The target is molybdopterin-guanine dinucleotide biosynthesis protein B from Burkholderiales, or possibly one domain of it.

Target sequence: MKVFGVSGHSGSGKTTMIEAMLPELSTLGVRTSVIKHTHHDFPVEPPGKDSARFRASGAYEVMVCSAHRYAIVRELNGTDVPTLDEQLARLAPCDLVLVEGYHDYPIPRMEVFRHAVGHDPRCLADPHLVALASDESLPFKPEVWPLNEPAQIARLICQYLQIDTVGRGG

Starting binder sequence: MITIEELREKTEGYIPDGVEKLDGKADDLIFSFLRARMKAAFEDPPNLQDHIEAFQMLYAAAKKKGLKVDFEELEKN

In silico complex, binder last:
Amino acid sequence: MKVFGVSGHSGSGKTTMIEAMLPELSTLGVRTSVIKHTHHDFPVEPPGKDSARFRASGAYEVMVCSAHRYAIVRELNGTDVPTLDEQLARLAPCDLVLVEGYHDYPIPRMEVFRHAVGHDPRCLADPHLVALASDESLPFKPEVWPLNEPAQIARLICQYLQIDTVGRGG
Amino acid sequence: MITIEELREKTEGYIPDGVEKLDGKADDLIFSFLRARMKAAFEDPPNLQDHIEAFQMLYAAAKKKGLKVDFEELEKN
């Protein structure tokens, strides 16, 4: 299991890039999972569903399972938030985990940078920065990956991480 | 931790072997990266020399393009 970070300012297109890369990684035969950090409370299910009612009534953990998927929701109730390593350990085996956010963690990452968004690059101080995925850059490091070519970025990530791709030689 | 005065001294005396051309690059893009490189030099001491070198090369290229780089303005933004 290999881990790669996707960072950048709000509005830069981090989520859009991950969404665009996922089908390309699937085409390459790379089973990919995603971890997303959020600092806001988030709805897992619509209000009024049985599982949401169980959780609101004090269930420590609720499992919902169907023929199509399952989910487990655990209330932390003031206990420690799982570290990124603990989150990774909870994932089923896969080839690659894309991590949206967690820009302070010591994992290899790219920054999604759009000059038009109006912020400076945020990750140039990060020794784990592998590349800038951008529509613009300067001819100095870090290496620039083509922002509008998610298939090529997916391949570049796999090459950097030495992940085998379809055809056994990747 | 480097100061702005130390970075200025190291950068204004820097004479690179070759200077990249920035023709066709927007001026505000160049300043955006100058700010980010300066910030990296202040915030990442273990890699200070690499950050100084990256800033020096970009500064030299910006000067070759005819840009006037004000260190105090870079630090404020």

None of these binders has been made or assayed, and all structures and binding effects are computed predictions.

The first mutant carries p.Phe33Ile in helix 2 of the binder, where Phe33 packs against target Phe113, Pro121, Leu124, Leu132 and Leu138. Given this mutation, it is expected to bind less well than the starting design, which remains the running best. Ile33 reaches only Pro121 and Leu138, so a short, β-branched side chain probably covers too little of this hydrophobic patch.

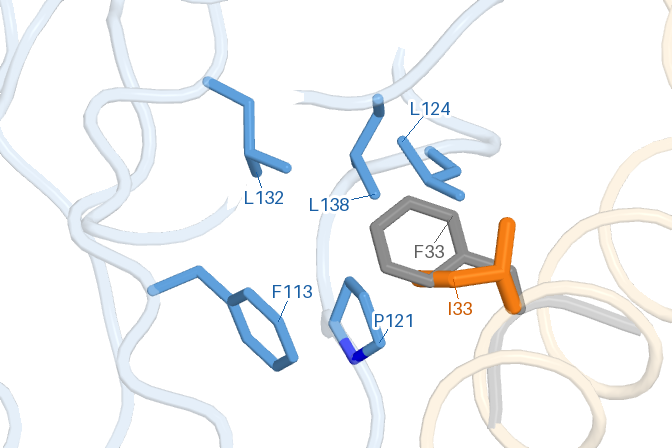
The p.Phe33Ile site with target Phe113, Pro121, Leu124, Leu132 and Leu138, showing the old side chain in gray, the new one in orange and target residues in blue. The close-ups each come from a single predicted structure, whose polar contacts are dashed; the description keeps to bonds found in a majority of the models.

Consider p.Glu20Lys with p.Ile30Thr. The binder's loop residue Glu20 rests on target Pro139 and Phe140, while Ile30 in helix 2 grazes target Leu138. The pair is predicted to worsen binding and is dropped. No reliable binding mode emerges, and the charge reversal cannot be separated from the loss of a hydrophobic side chain.

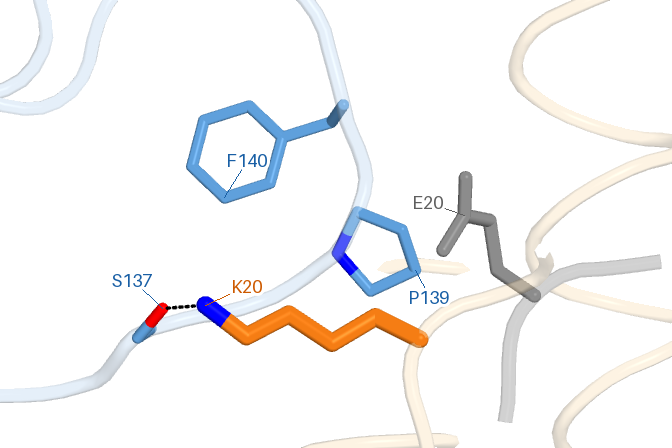
The p.Glu20Lys site with target Ser137, Pro139 and Phe140.

The next mutant combines p.Phe33Met, at the hydrophobic patch, with p.Leu58Tyr in helix 3, where Leu58 touches target Leu138 and Phe140. Applied to the running best, these mutations strongly favor predicted binding, and both are carried forward. Met33 packs against target Phe113, Pro121 and Leu138, and Tyr58 against Phe140 alone. Binder Lys21 replaces Glu20 on target Pro139. Flexible methionine may fit the patch better than a rigid ring, but this mutant alone cannot apportion the credit.

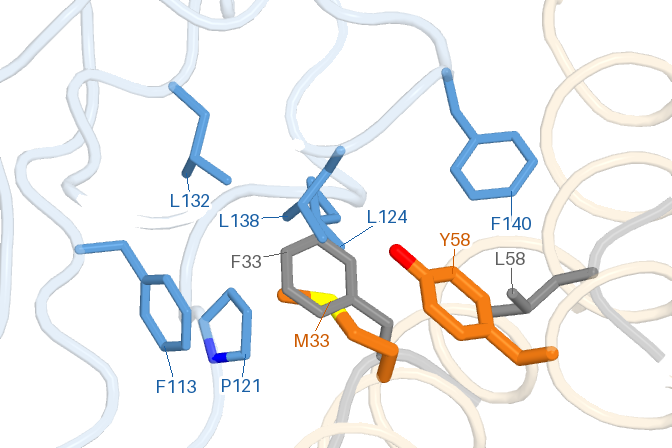
The p.Phe33Met and p.Leu58Tyr sites with target Phe113, Pro121, Leu124, Leu132, Leu138 and Phe140.

In helix 2, p.Asp28Ile removes a hydrogen bond and packing with target His115, and p.Met33Ile replaces the methionine lying on target Phe113, Pro121 and Leu138. The predicted effect is highly unfavorable, and neither is kept. The mutant cannot be placed on the target with confidence. Isoleucine has already fared poorly at position 33, and losing the polar partner of His115 may add to the cost.

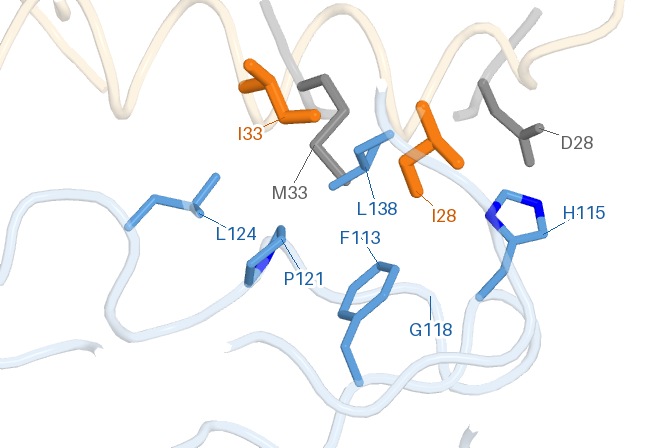
The p.Met33Ile and p.Asp28Ile sites with target Phe113, His115, Pro121, Leu124 and Leu138.

The mutation p.Lys21Tyr alters a loop residue touching target Pro139, and p.Ala40Leu enlarges a helix 2 residue set against target Leu124 and Ala125. Given both, the mutant is expected to fall far short of the running best and is discarded. Its position on the target is uncertain. Leucine may crowd a close approach between the chains, although the tyrosine could also be responsible.

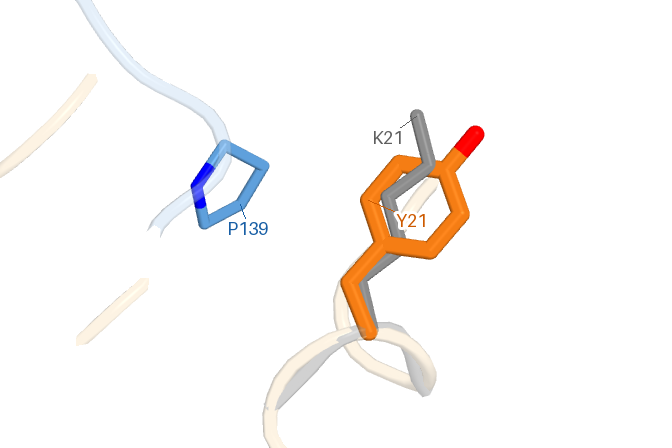
The p.Lys21Tyr site, with the mutant laid onto the earlier design's pose beside target Pro139.

Consider p.Asp28Gln with p.Arg35His, both in helix 2. Asp28 hydrogen-bonds to target His115, and Arg35 forms a salt bridge with target Asp120. Modelled binding worsens greatly, and the running best stands. Gln28 makes no lasting contact, and His35 touches Asp120 without the salt bridge. Charged partners seem to suit these polar sites, though the individual costs are unresolved.

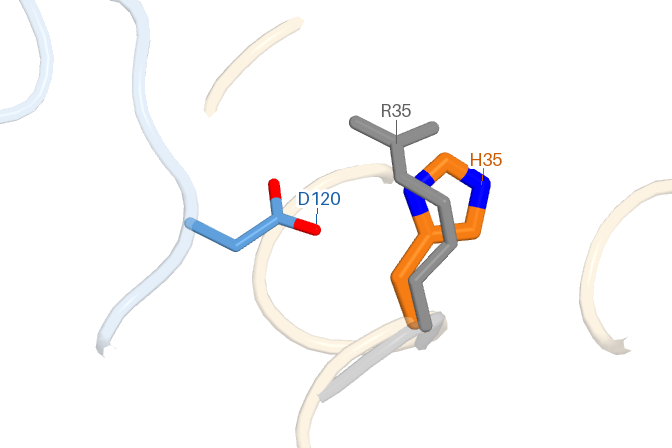
The p.Arg35His site with target Asp120.

The reversion p.Tyr58Leu replaces the tyrosine on target Phe140. Applied to the running best, it favors predicted binding and is retained. Leu58 still touches Phe140, binder Arg37 gains that ring, Met57 moves from it to target Pro139, and Asp44 reaches target Pro127. The smaller leucine may let the surfaces settle together more closely. The design now differs from the start only by p.Phe33Met, which therefore accounts for the earlier gain.

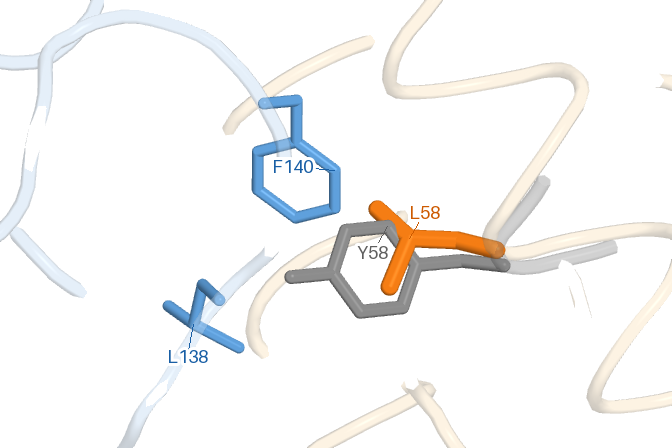
The p.Tyr58Leu site with target Leu138 and Phe140.

The mutation p.Leu29Val shortens a helix 2 residue that packs against target Phe113, His115 and Glu136 and makes a backbone hydrogen bond to His115. The computed effect on binding is unfavorable, so leucine stays. Val29 touches His115 and Glu136 but loses Phe113 and the hydrogen bond, and binder Asp44 leaves target Pro127. Leucine's extra length appears necessary to reach the aromatic ring.

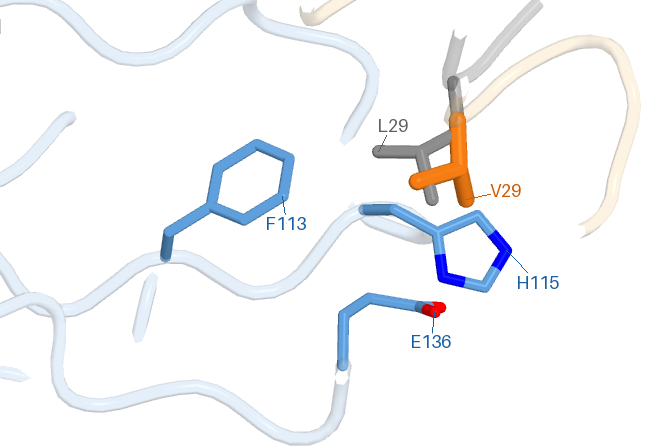
The p.Leu29Val site with target Phe113, His115 and Glu136.

The next mutant pairs p.Ala36Phe, where the helix 2 alanine meets target Pro121, with p.Leu58Ile, where leucine meets target Phe140. Given these mutations, it is expected to bind far less well than the running best and is set aside. No dependable complex is obtained. A phenyl ring may not fit against Pro121, but altered branching at position 58 could also contribute.

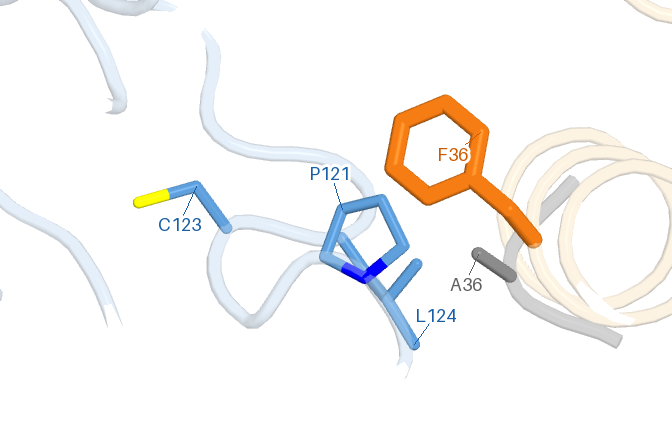
The p.Ala36Phe site with target Pro121, Cys123 and Leu124.

Consider p.Leu58Gly, which deletes the helix 3 side chain resting on target Phe140. It is predicted to worsen binding sharply and is not kept. Gly58 has no stable contact. Binder Met33 and Met57 now touch Phe140, but the Leu29 backbone bond to target His115 and the Asp44 contact with target Pro127 disappear. The neighbors apparently cannot replace leucine's packing, and glycine may also destabilize the helix.

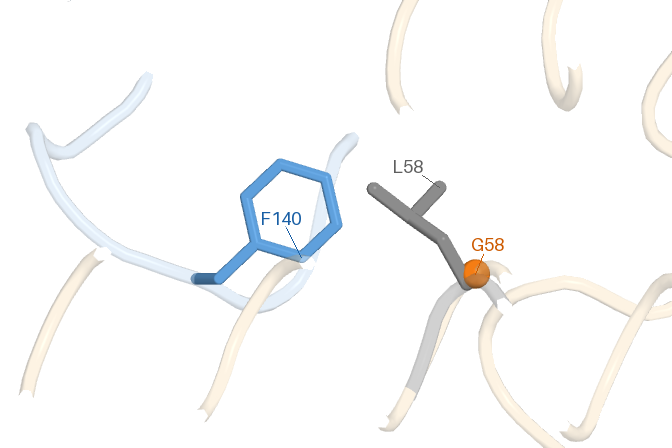
The p.Leu58Gly site with target Phe140.

The mutation p.Ala36Arg puts a long, charged side chain where alanine touches target Pro121. Applied to the running best, it strongly disfavors predicted binding, and alanine is retained. The model yields no trustworthy placement. Although target Asp120 is nearby as a possible charge partner, there is probably too little room for arginine.

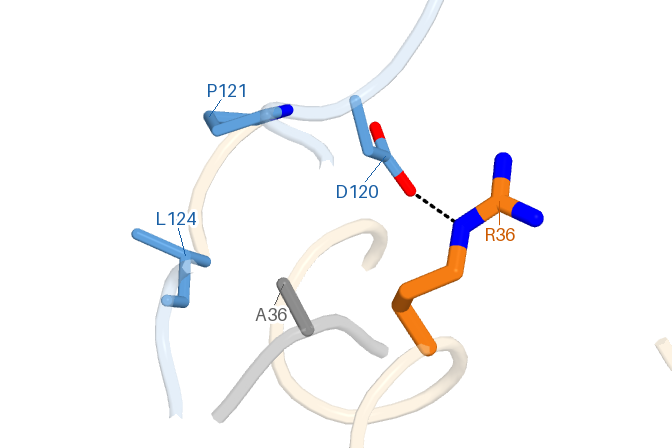
The p.Ala36Arg site with target Asp120, Pro121 and Leu124.

The mutation p.Lys25Val replaces a loop lysine that forms a salt bridge with target Glu136 and a hydrogen bond to the backbone of target Ser137. Its predicted effect is unfavorable, and it is dropped. Val25 only brushes Ser137. The likely reason is that valine has neither the reach nor the amino group these interactions require.

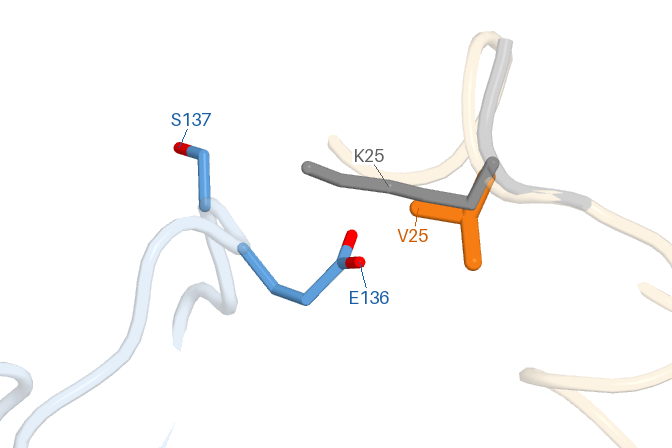
The p.Lys25Val site with target Glu136 and Ser137.

The next mutant joins p.Lys25Asp, at the same Glu136 and Ser137 site, with p.Ala40Ile, facing target Leu124 and Ala125. Given this pair, binding is expected to fall well below that of the running best, which is unchanged. The binding mode is unresolved. Aspartate could repel target Glu136 and isoleucine could crowd the interface, but neither effect is isolated.

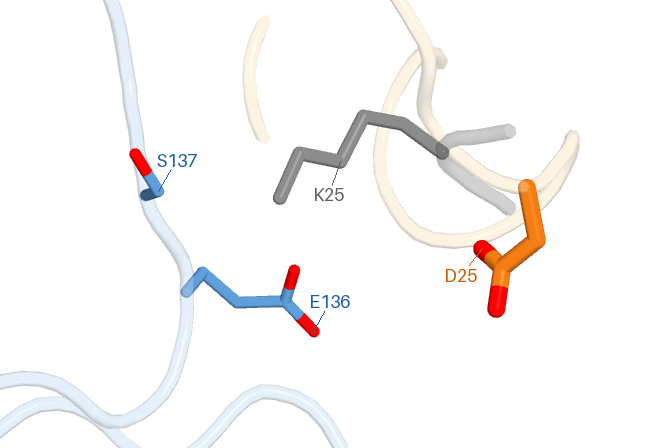
The p.Lys25Asp site, with the mutant laid onto the earlier design's pose beside target Glu136 and Ser137.

Consider p.Ala36Ile, which adds branched hydrophobic bulk where alanine meets target Pro121. Computed binding is much worse, and the mutation is rejected. Ile36 touches target Asp120 and Leu124 instead. The binder also loses the Leu29 backbone bond to His115, Met33 packing on Leu138 and Arg37 packing on Leu124. Together with the arginine and phenylalanine mutants, this suggests that extra bulk here, whatever its chemistry, unseats helix 2.

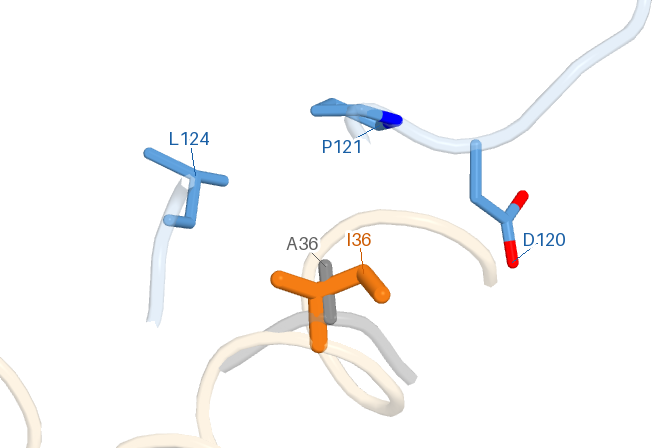
The p.Ala36Ile site with target Asp120, Pro121 and Leu124.

The mutations p.Asn47Lys and p.His51Arg alter marginal contacts, those of a loop asparagine with target Pro127 and a helix 3 histidine with target Leu124. Applied to the running best, they strongly disfavor modelled binding and are discarded. Arg51 hydrogen-bonds to the Leu124 backbone, while Lys47 finds no consistent partner. The binder shifts, Asp44 leaves target Ala125 and Pro127, and Leu29 loses its backbone bond to target His115. The new bond seemingly does not repay that displacement.

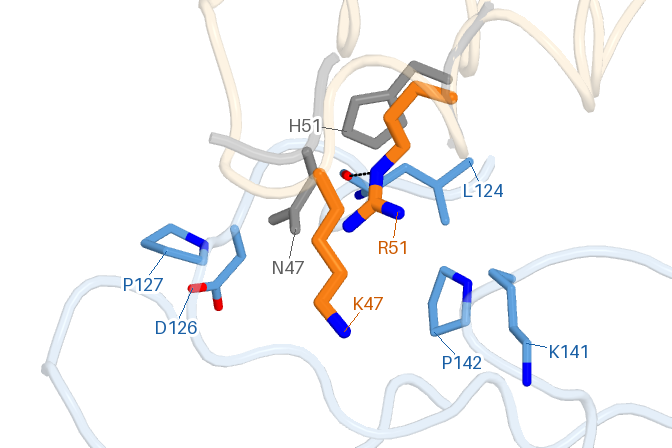
The p.His51Arg and p.Asn47Lys sites with target Leu124, Asp126, Pro127, Lys141 and Pro142.

The mutation p.Arg37Ile replaces a helix 2 residue that packs against target Leu124 and Phe140 and hydrogen-bonds to the backbone of target Lys141. The prediction for binding is highly unfavorable, so arginine stays. Ile37 makes only glancing contact with Leu124. Among other rearrangements, binder Ala54 leaves Phe140 and Asp44 leaves target Pro127. The site probably needs a longer side chain with a hydrogen-bond donor.

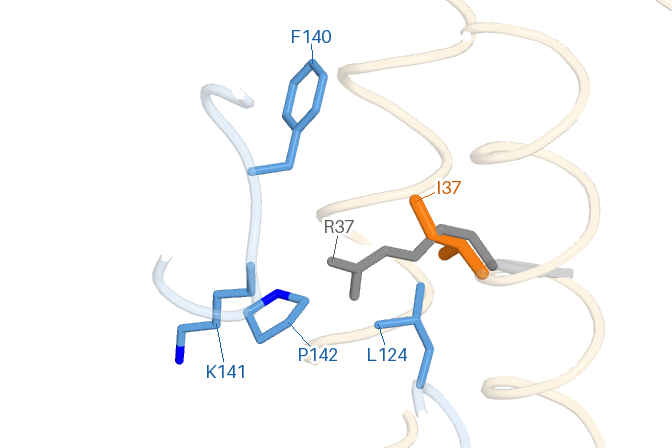
The p.Arg37Ile site with target Leu124, Phe140, Lys141 and Pro142.

The mutation p.Tyr14Lys changes a loop residue with no persistent target contact, while p.Arg37Tyr replaces the arginine touching target Leu124, Phe140 and Lys141. Given both, the mutant is expected to surpass the running best, and both are carried forward. Tyr37 preserves the packing and the bond to the Lys141 backbone and also reaches target Pro142, while binder Met57 regains Phe140. A ring tipped with a hydroxyl plausibly suits this site. Lys14 stays off the interface, making Tyr37 the likelier cause, although no mutant separates them.

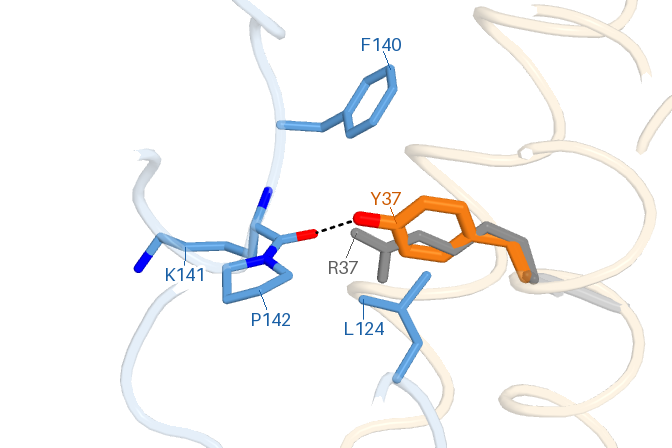
The p.Arg37Tyr site with target Leu124, Phe140, Lys141 and Pro142.

The best design overall carries p.Tyr14Lys, p.Phe33Met and p.Arg37Tyr. It is predicted to bind far better than the starting design, with a confidently modelled interface.

Final binder sequence: MITIEELREKTEGKIPDGVEKLDGKADDLIFSMLRAYMKAAFEDPPNLQDHIEAFQMLYAAAKKKGLKVDFEELEKN

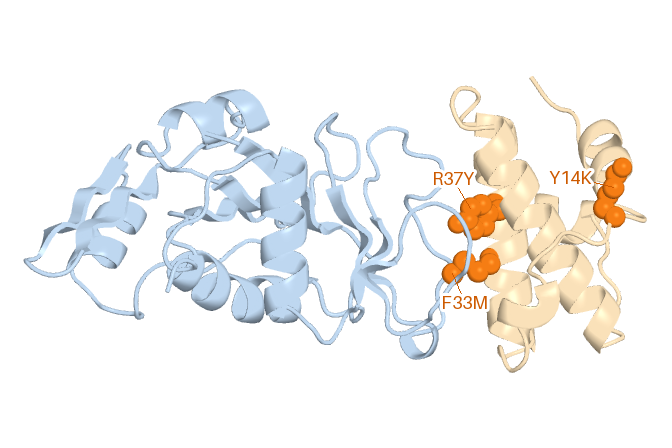
The whole final complex, with the target in pale blue, the binder in pale orange and side chains that differ from the start as orange spheres.

Against this largely loop-built site, the predictions favor well-fitted hydrophobic side chains on binder helices 2 and 3. Methionine at position 33 suits target Phe113, Pro121 and Leu138 better than phenylalanine or isoleucine. Leucine is preferred at 29 to reach target Phe113, and at 58 to meet target Phe140. Position 37 favors a long side chain that packs on target Leu124 and Phe140 while hydrogen-bonding to the Lys141 backbone, as arginine and tyrosine do. Position 36 favors a small alanine against target Pro121, and position 40 may do likewise, though it is changed only in paired mutations.

Around this core, the predictions favor Lys25 for target Glu136 and Ser137. They also support keeping Asp28 for target His115 and Arg35 for target Asp120, although neither is varied alone, and Ser32, which also bonds to Asp120, is never varied. The changes to avoid are added bulk at 36, short β-branched residues at 25, 29, 33 and 37, glycine at 58, and new peripheral contacts that move the binder out of position.